User: Here are the sequences.

Target, a bacterial RidA family protein: MGAQTQAVMRNIEVALKAVSAGWGDVVRRTIYTLHPTEFEVITAAIESVWGSQEHPAQTIIGVTGLAVSGLLIEIDVTAAVTRLVM

Starting nanobody, numbered sequentially rather than by an antibody scheme: QVQLVESGGGLVQTGGSLRLSCAASGRTSKNFAIGWFRQAPGKEREFVSSILWSWNMLFYANSVKGRFTISRDNAKNTVYLQMNSLKAEDTAVYYCAAVDVSSSGILEPEDYDYWGQGTQVTVSS

Where does the nanobody sit?

Expert: It covers a target helix bearing N11, I12, A15, L16, A18 and V19, and a strand running from I75 to V81. Nanobody residues L58, Y60 and N62 make backbone hydrogen bonds along that strand, CDR2 and CDR3 side chains meet the helix, and E108 forms a salt bridge with target R83 in the adjoining loop. All structures and binding effects here are predicted from computer models, not measured.

User: W55 in CDR2 rests against target N11 and A15. Should W55P go into the affinity-maturation round?

Expert: Yes, it is predicted to boost binding, and this mutant becomes the current lead. Proline meets target I12 and A15, and nanobody N56 gains a backbone hydrogen bond to target V77, although L52 loses its packing on target V19 and F59 on target L16. The rigid ring may shape the loop for strand pairing.

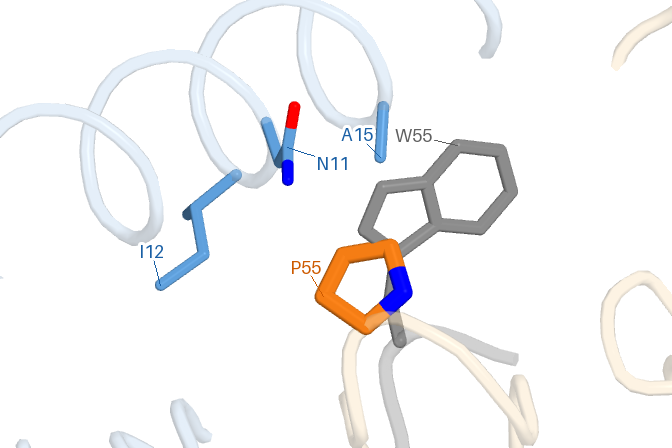
W55P beside target N11, I12 and A15, with the old side chain gray, the new one orange and target residues blue. These views use one predicted model apiece and draw its polar contacts as dashes; some don't hold up in repeat predictions, and the text doesn't count them.

User: M57 in CDR2 nestles among target I12, L16 and V77. Is M57Y worth pursuing for binding?

Expert: No, it is predicted to bind far worse, and no reliable pose emerges. Flexible methionine probably fits this greasy space between helix and strand in a way that a stiff ring with a hydroxyl cannot.

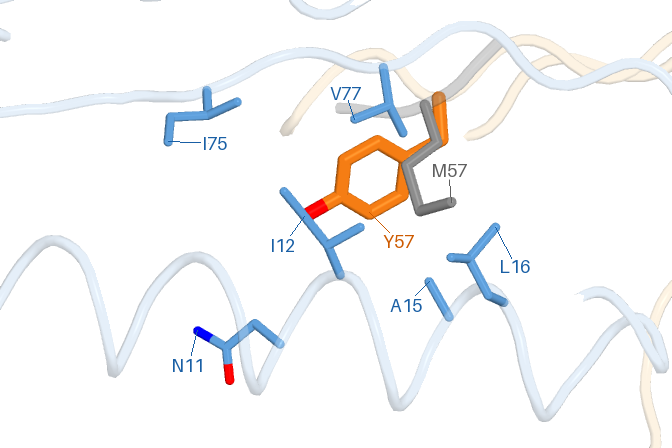
M57Y with target I12, A15, L16 and V77.

User: P55 now touches target I12 and A15. Quick sanity check on P55N: gain, loss, or wash?

Expert: A large predicted loss, with no trustworthy placement. Asparagine presumably gives up both the backbone restraint and the nonpolar surface that proline offers.

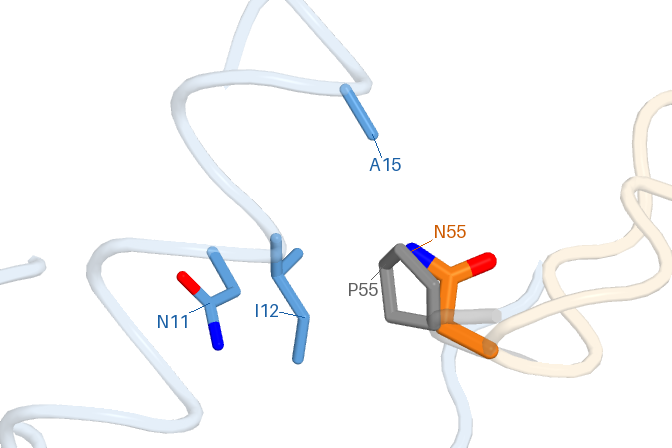
P55N near target N11, I12 and A15.

User: F59 in CDR2 contacts target V19 and A79. In CDR3, G105 grazes target A18 and V19, while L107 lies against target V19, V81 and R83. Should F59N+G105S+L107D go forward?

Expert: No, it is expected to undermine binding severely, and the complex cannot be modelled with confidence. Swapping two hydrophobic side chains for polar ones is a plausible cause, but no single replacement can be blamed.

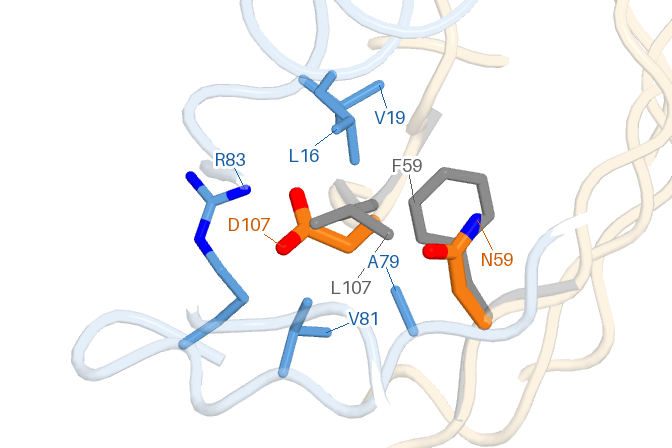
F59N and L107D laid onto the earlier design's pose, with target L16, V19, A79, V81 and R83.

User: L52 in CDR2 only brushes target A15. Is L52V worth pursuing?

Expert: No, predicted binding is weaker. Valine makes no consistent target contact, though nanobody F59 regains target L16. So little contact is lost that it hardly explains the result; leucine may help support the loop.

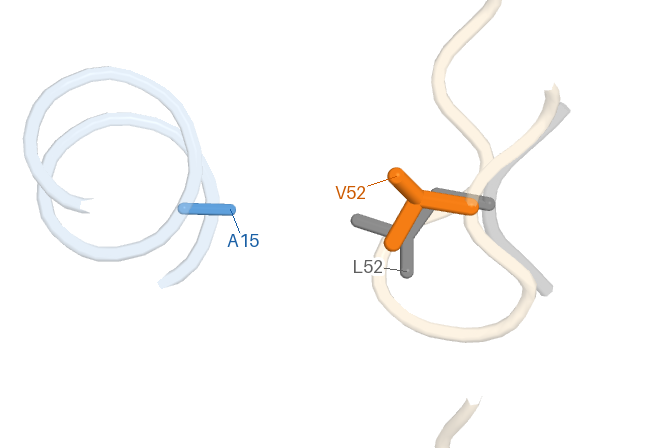
L52V near target A15.

User: Back to G105, which just skims target A18 and V19. Is G105W a gain, a loss, or a wash?

Expert: A predicted loss. Tryptophan does settle against target A18, so extra contact alone is not enough. CDR3 may need the backbone freedom of glycine here.

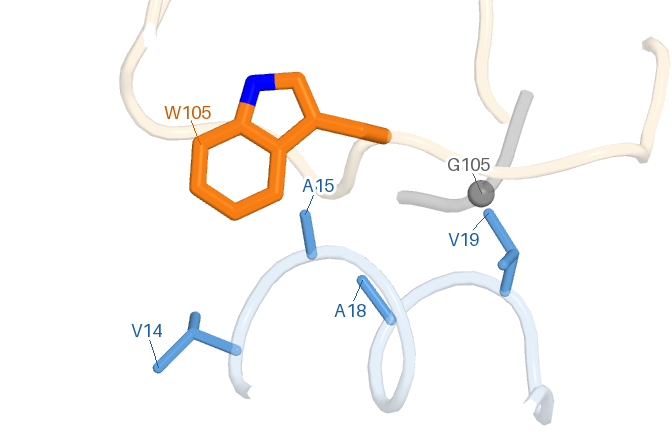
G105W with target V14, A15, A18 and V19.

User: L107 spans target V19, V81 and R83. Does L107P belong in the maturation round?

Expert: No, it is expected to hurt binding badly, leaving no dependable pose. Proline lacks leucine's reach and could also distort CDR3.

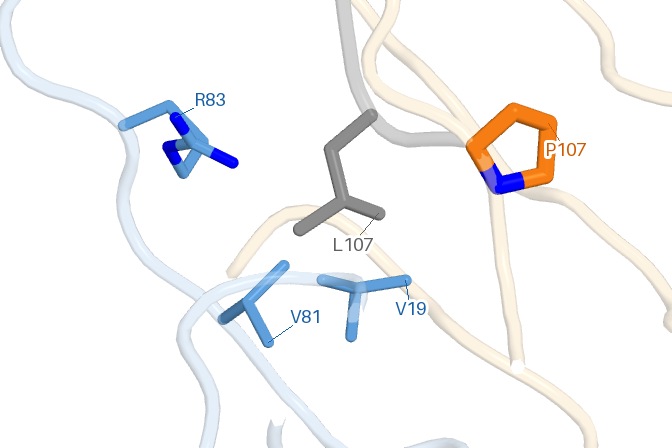
L107P laid onto the earlier design's pose, with target V19, V81 and R83.

User: S104 in CDR3 has only a glancing contact with target A18. Is S104D worth pursuing?

Expert: Not for binding, which is predicted to be about unchanged, so serine stays. Aspartate is just as marginal to target A18, and its charge probably faces solvent.

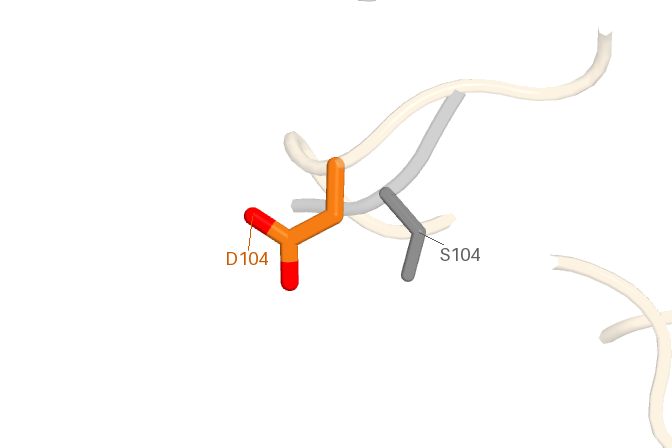
S104D, with no target residue close enough to draw.

User: With P55 sitting against target I12 and A15, is P55Y a gain, a loss, or a wash?

Expert: A predicted loss. Tyrosine keeps only target A15, and the backbone bond from nanobody N56 to target V77 disappears. L52 and F59 recover target V19 and L16, respectively. This resembles the starting tryptophan arrangement, which supports the idea that proline helps through loop shape.

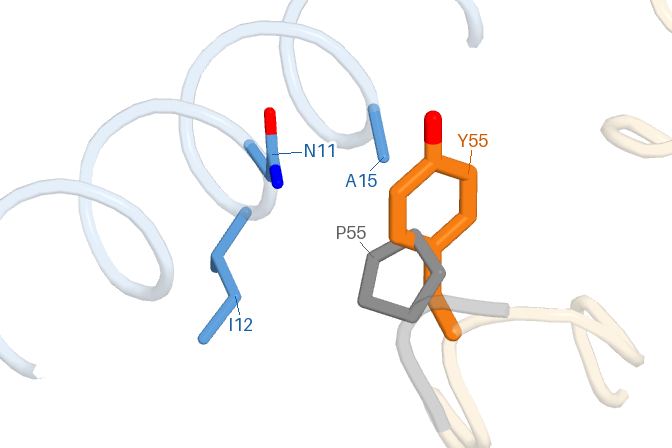
P55Y beside target N11, I12 and A15.

User: I106 in CDR3 leans on target V19. Should I106W go into the maturation round?

Expert: Yes, it is predicted to boost binding greatly, and this mutant becomes the current lead, with P55 retained. Tryptophan covers target A15, A18 and V19. The small alanines probably leave a shallow hydrophobic patch on the helix that suits a broad, flat ring.

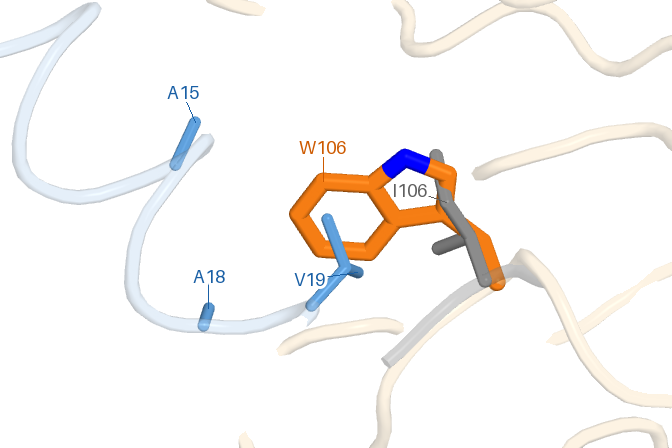
I106W with target A15, A18 and V19.

User: T28 in CDR1 has no consistent contact with the target. Is T28L worth pursuing?

Expert: Not for binding, which is predicted to stay about the same, so the current lead stands. Leucine makes no lasting contact either, as fits a position outside the interface. Nanobody P55 loses its contact with target A15, at no evident cost.

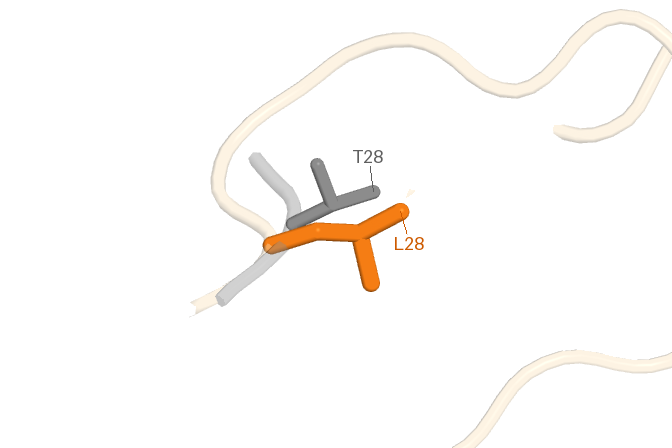
T28L, with no target residue near enough to show.

User: In the current lead, F59 rests on target A79. Quick check on F59Y: gain, loss, or wash?

Expert: A large predicted loss. Tyrosine keeps target A79 and adds V19, so the contacts do not explain it. Its hydroxyl may be forced into a nonpolar space without a hydrogen-bond partner.

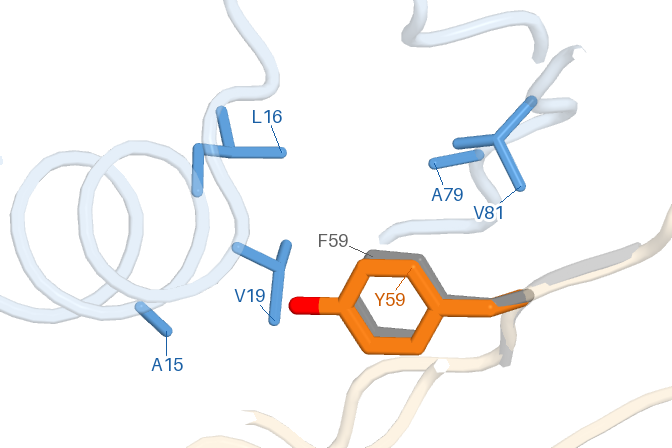
F59Y among target A15, L16, V19, A79 and V81.

User: F59 meets target A79, W106 covers target A15, A18 and V19, and L107 touches target V19, V81 and R83. Should F59Y+W106R+L107Y go forward?

Expert: No, it is expected to weaken binding sharply, and no credible pose results. F59Y is already very costly alone, so this mutant says little about the other two replacements, although both bring polar groups to a largely hydrophobic surface.

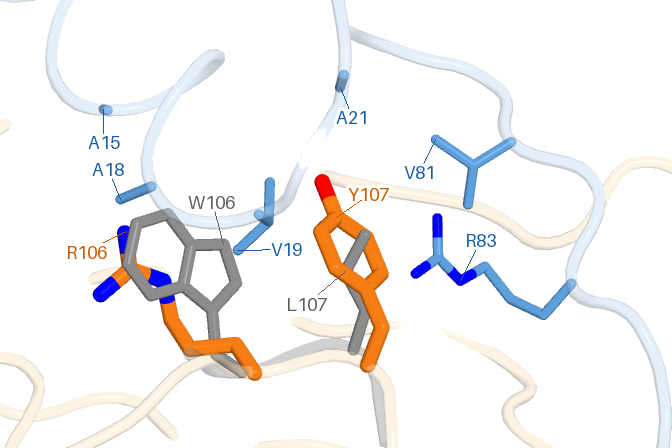
W106R and L107Y laid onto the earlier design's pose, with target A15, A18, V19, V81 and R83.

User: V99 in CDR3 makes no regular contact with the target. Is V99N worth pursuing?

Expert: No, it is predicted to bind worse. Asparagine also stays clear of the target, so contacts offer no explanation. Valine might brace CDR3 from within the nanobody.

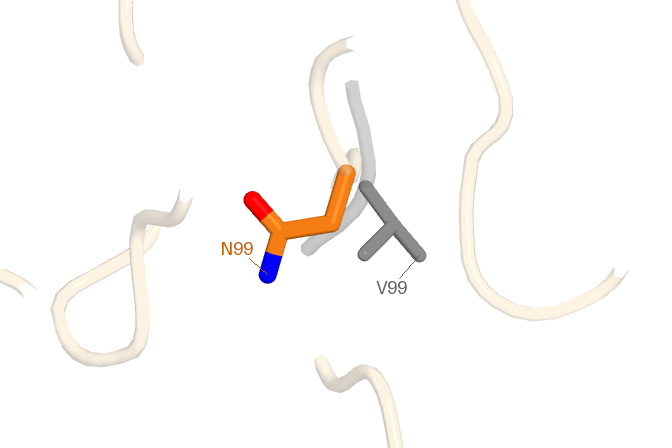
V99N, with no target residue within drawing range.

User: Returning to L107 and its contacts with target V19, V81 and R83, is L107A a gain, a loss, or a wash?

Expert: A large predicted loss. Alanine holds on to target V19 alone, while nanobody P55 picks up target N11. A methyl group is probably too short to bridge from the helix to V81 and R83.

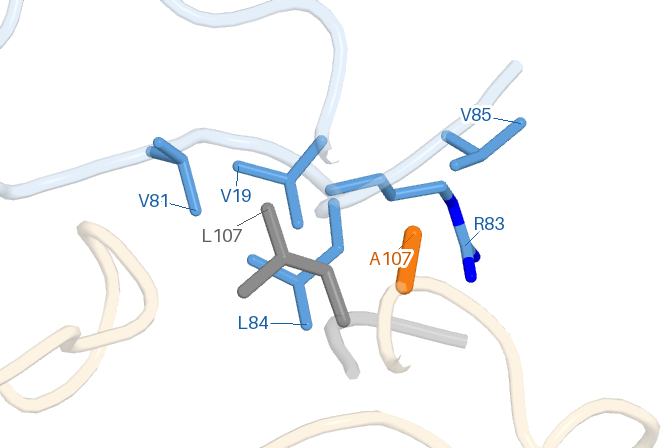
L107A with target V19, V81 and R83.

User: P55 still touches target I12 and A15. With W106 now in place, should P55Y go forward?

Expert: No, it is again predicted to undermine binding. This time tyrosine has no stable target contact, though nanobody F59 gains target L16. Proline's apparent advantage holds with either residue at 106.

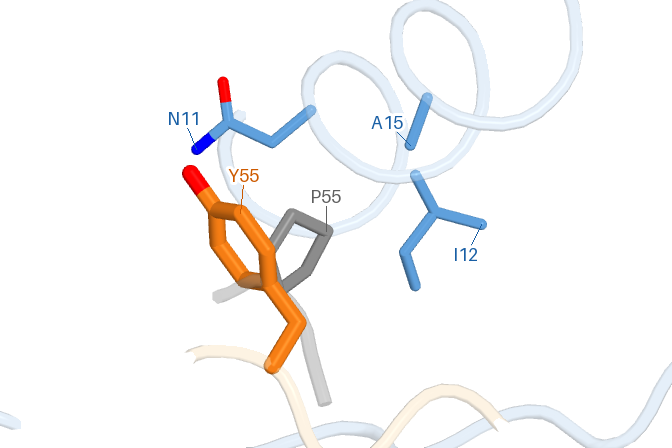
P55Y near target N11, I12 and A15.

User: Is L107W worth pursuing, given that leucine reaches target V19, V81 and R83?

Expert: No, predicted binding is far worse. Tryptophan touches target V19 and R83 and even hydrogen-bonds to the V19 backbone, but it loses V81. Taken with alanine and proline, this suggests that the space needs something close to leucine's size and shape.

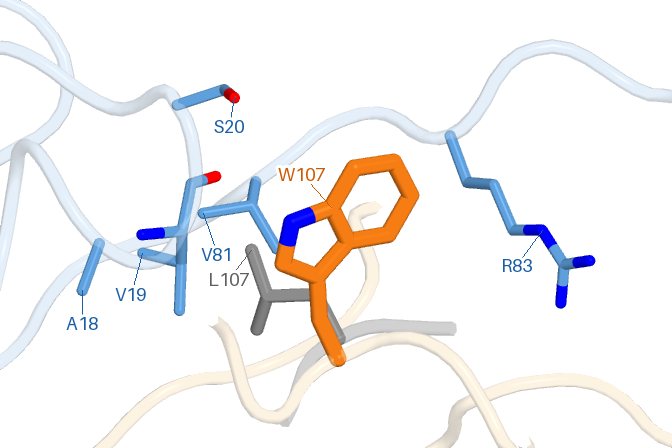
L107W with target A18, V19, S20, V81 and R83.

User: F59 lies against target A79. Gain, loss, or wash for F59T?

Expert: A predicted loss, though milder than with tyrosine. Threonine touches target V81 instead of A79, and nanobody M57 loses target I12. The smaller, more polar side chain probably underfills the space and loosens nearby packing.

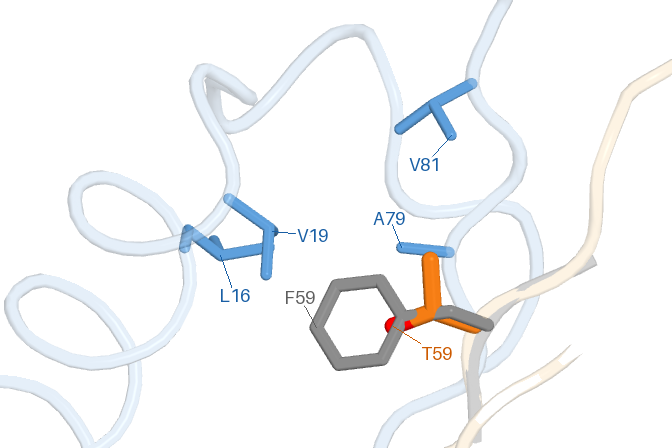
F59T with target L16, V19, A79 and V81.

User: T28 in CDR1 and S54 in CDR2 make no persistent target contacts, and E108 in CDR3 forms a salt bridge with target R83. Should T28L+S54D+E108D go into the maturation round?

Expert: Yes, it is predicted to improve binding, and this mutant becomes the current lead. D108 keeps the salt bridge, L28 and D54 remain without steady contacts, and P55 loses target A15. The contacts do not account for the gain. T28L alone changes little, which points toward the aspartates, but neither is tested separately.

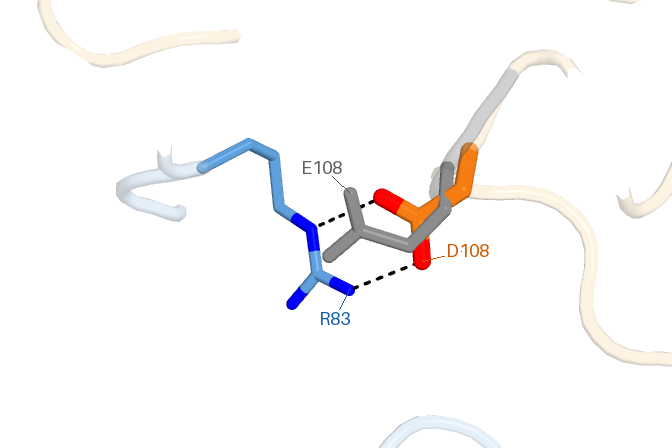
E108D beside target R83.

User: Which design is best overall?

Expert: That one, carrying T28L+S54D+W55P+I106W+E108D. It is predicted to bind far better than the starting nanobody, although its modelled interface is only moderately confident.

Its sequence: QVQLVESGGGLVQTGGSLRLSCAASGRLSKNFAIGWFRQAPGKEREFVSSILWDPNMLFYANSVKGRFTISRDNAKNTVYLQMNSLKAEDTAVYYCAAVDVSSSGWLDPEDYDYWGQGTQVTVSS

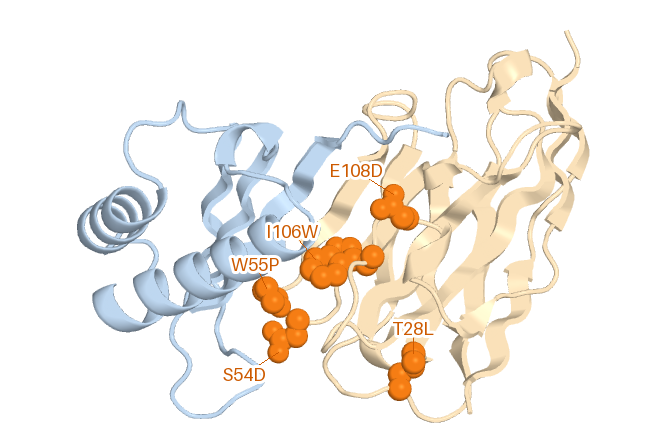
The whole final complex, with the target pale blue, the nanobody pale orange and side chains that differ from the start as orange spheres.

User: What does this target want from a binder?

Expert: The predictions favor backbone pairing along an exposed strand, with closely fitted hydrophobic side chains beside it. Nanobody N56, L58, Y60 and N62 make the backbone bonds to target V77, A79 and V81. N56 also hydrogen-bonds to target D76, and N62 to target T82. None of these four is replaced, so their side-chain preferences are untested.

Against the helix and the space beside it, the favored nanobody residues are a compact, rigid proline at 55 for target I12, a flexible methionine at 57 for target I12, A15, L16 and V77, and phenylalanine at 59 for target L16 and A79. Tryptophan at 106, covering target A15, A18 and V19, gives the largest predicted gain. Leucine at 107 links target V19, V81 and R83, and an acidic residue at 108 pairs with R83.

The predictions argue against tyrosine at 55, 57 or 59, asparagine at 55, threonine at 59, and shrinking or enlarging L107. They also favor keeping L52, V99 and G105, despite their scant contact with the target. Added bulk appears to pay off where there is open hydrophobic surface to cover, as at 106, and a new contact or hydrogen bond is no guarantee of better predicted binding.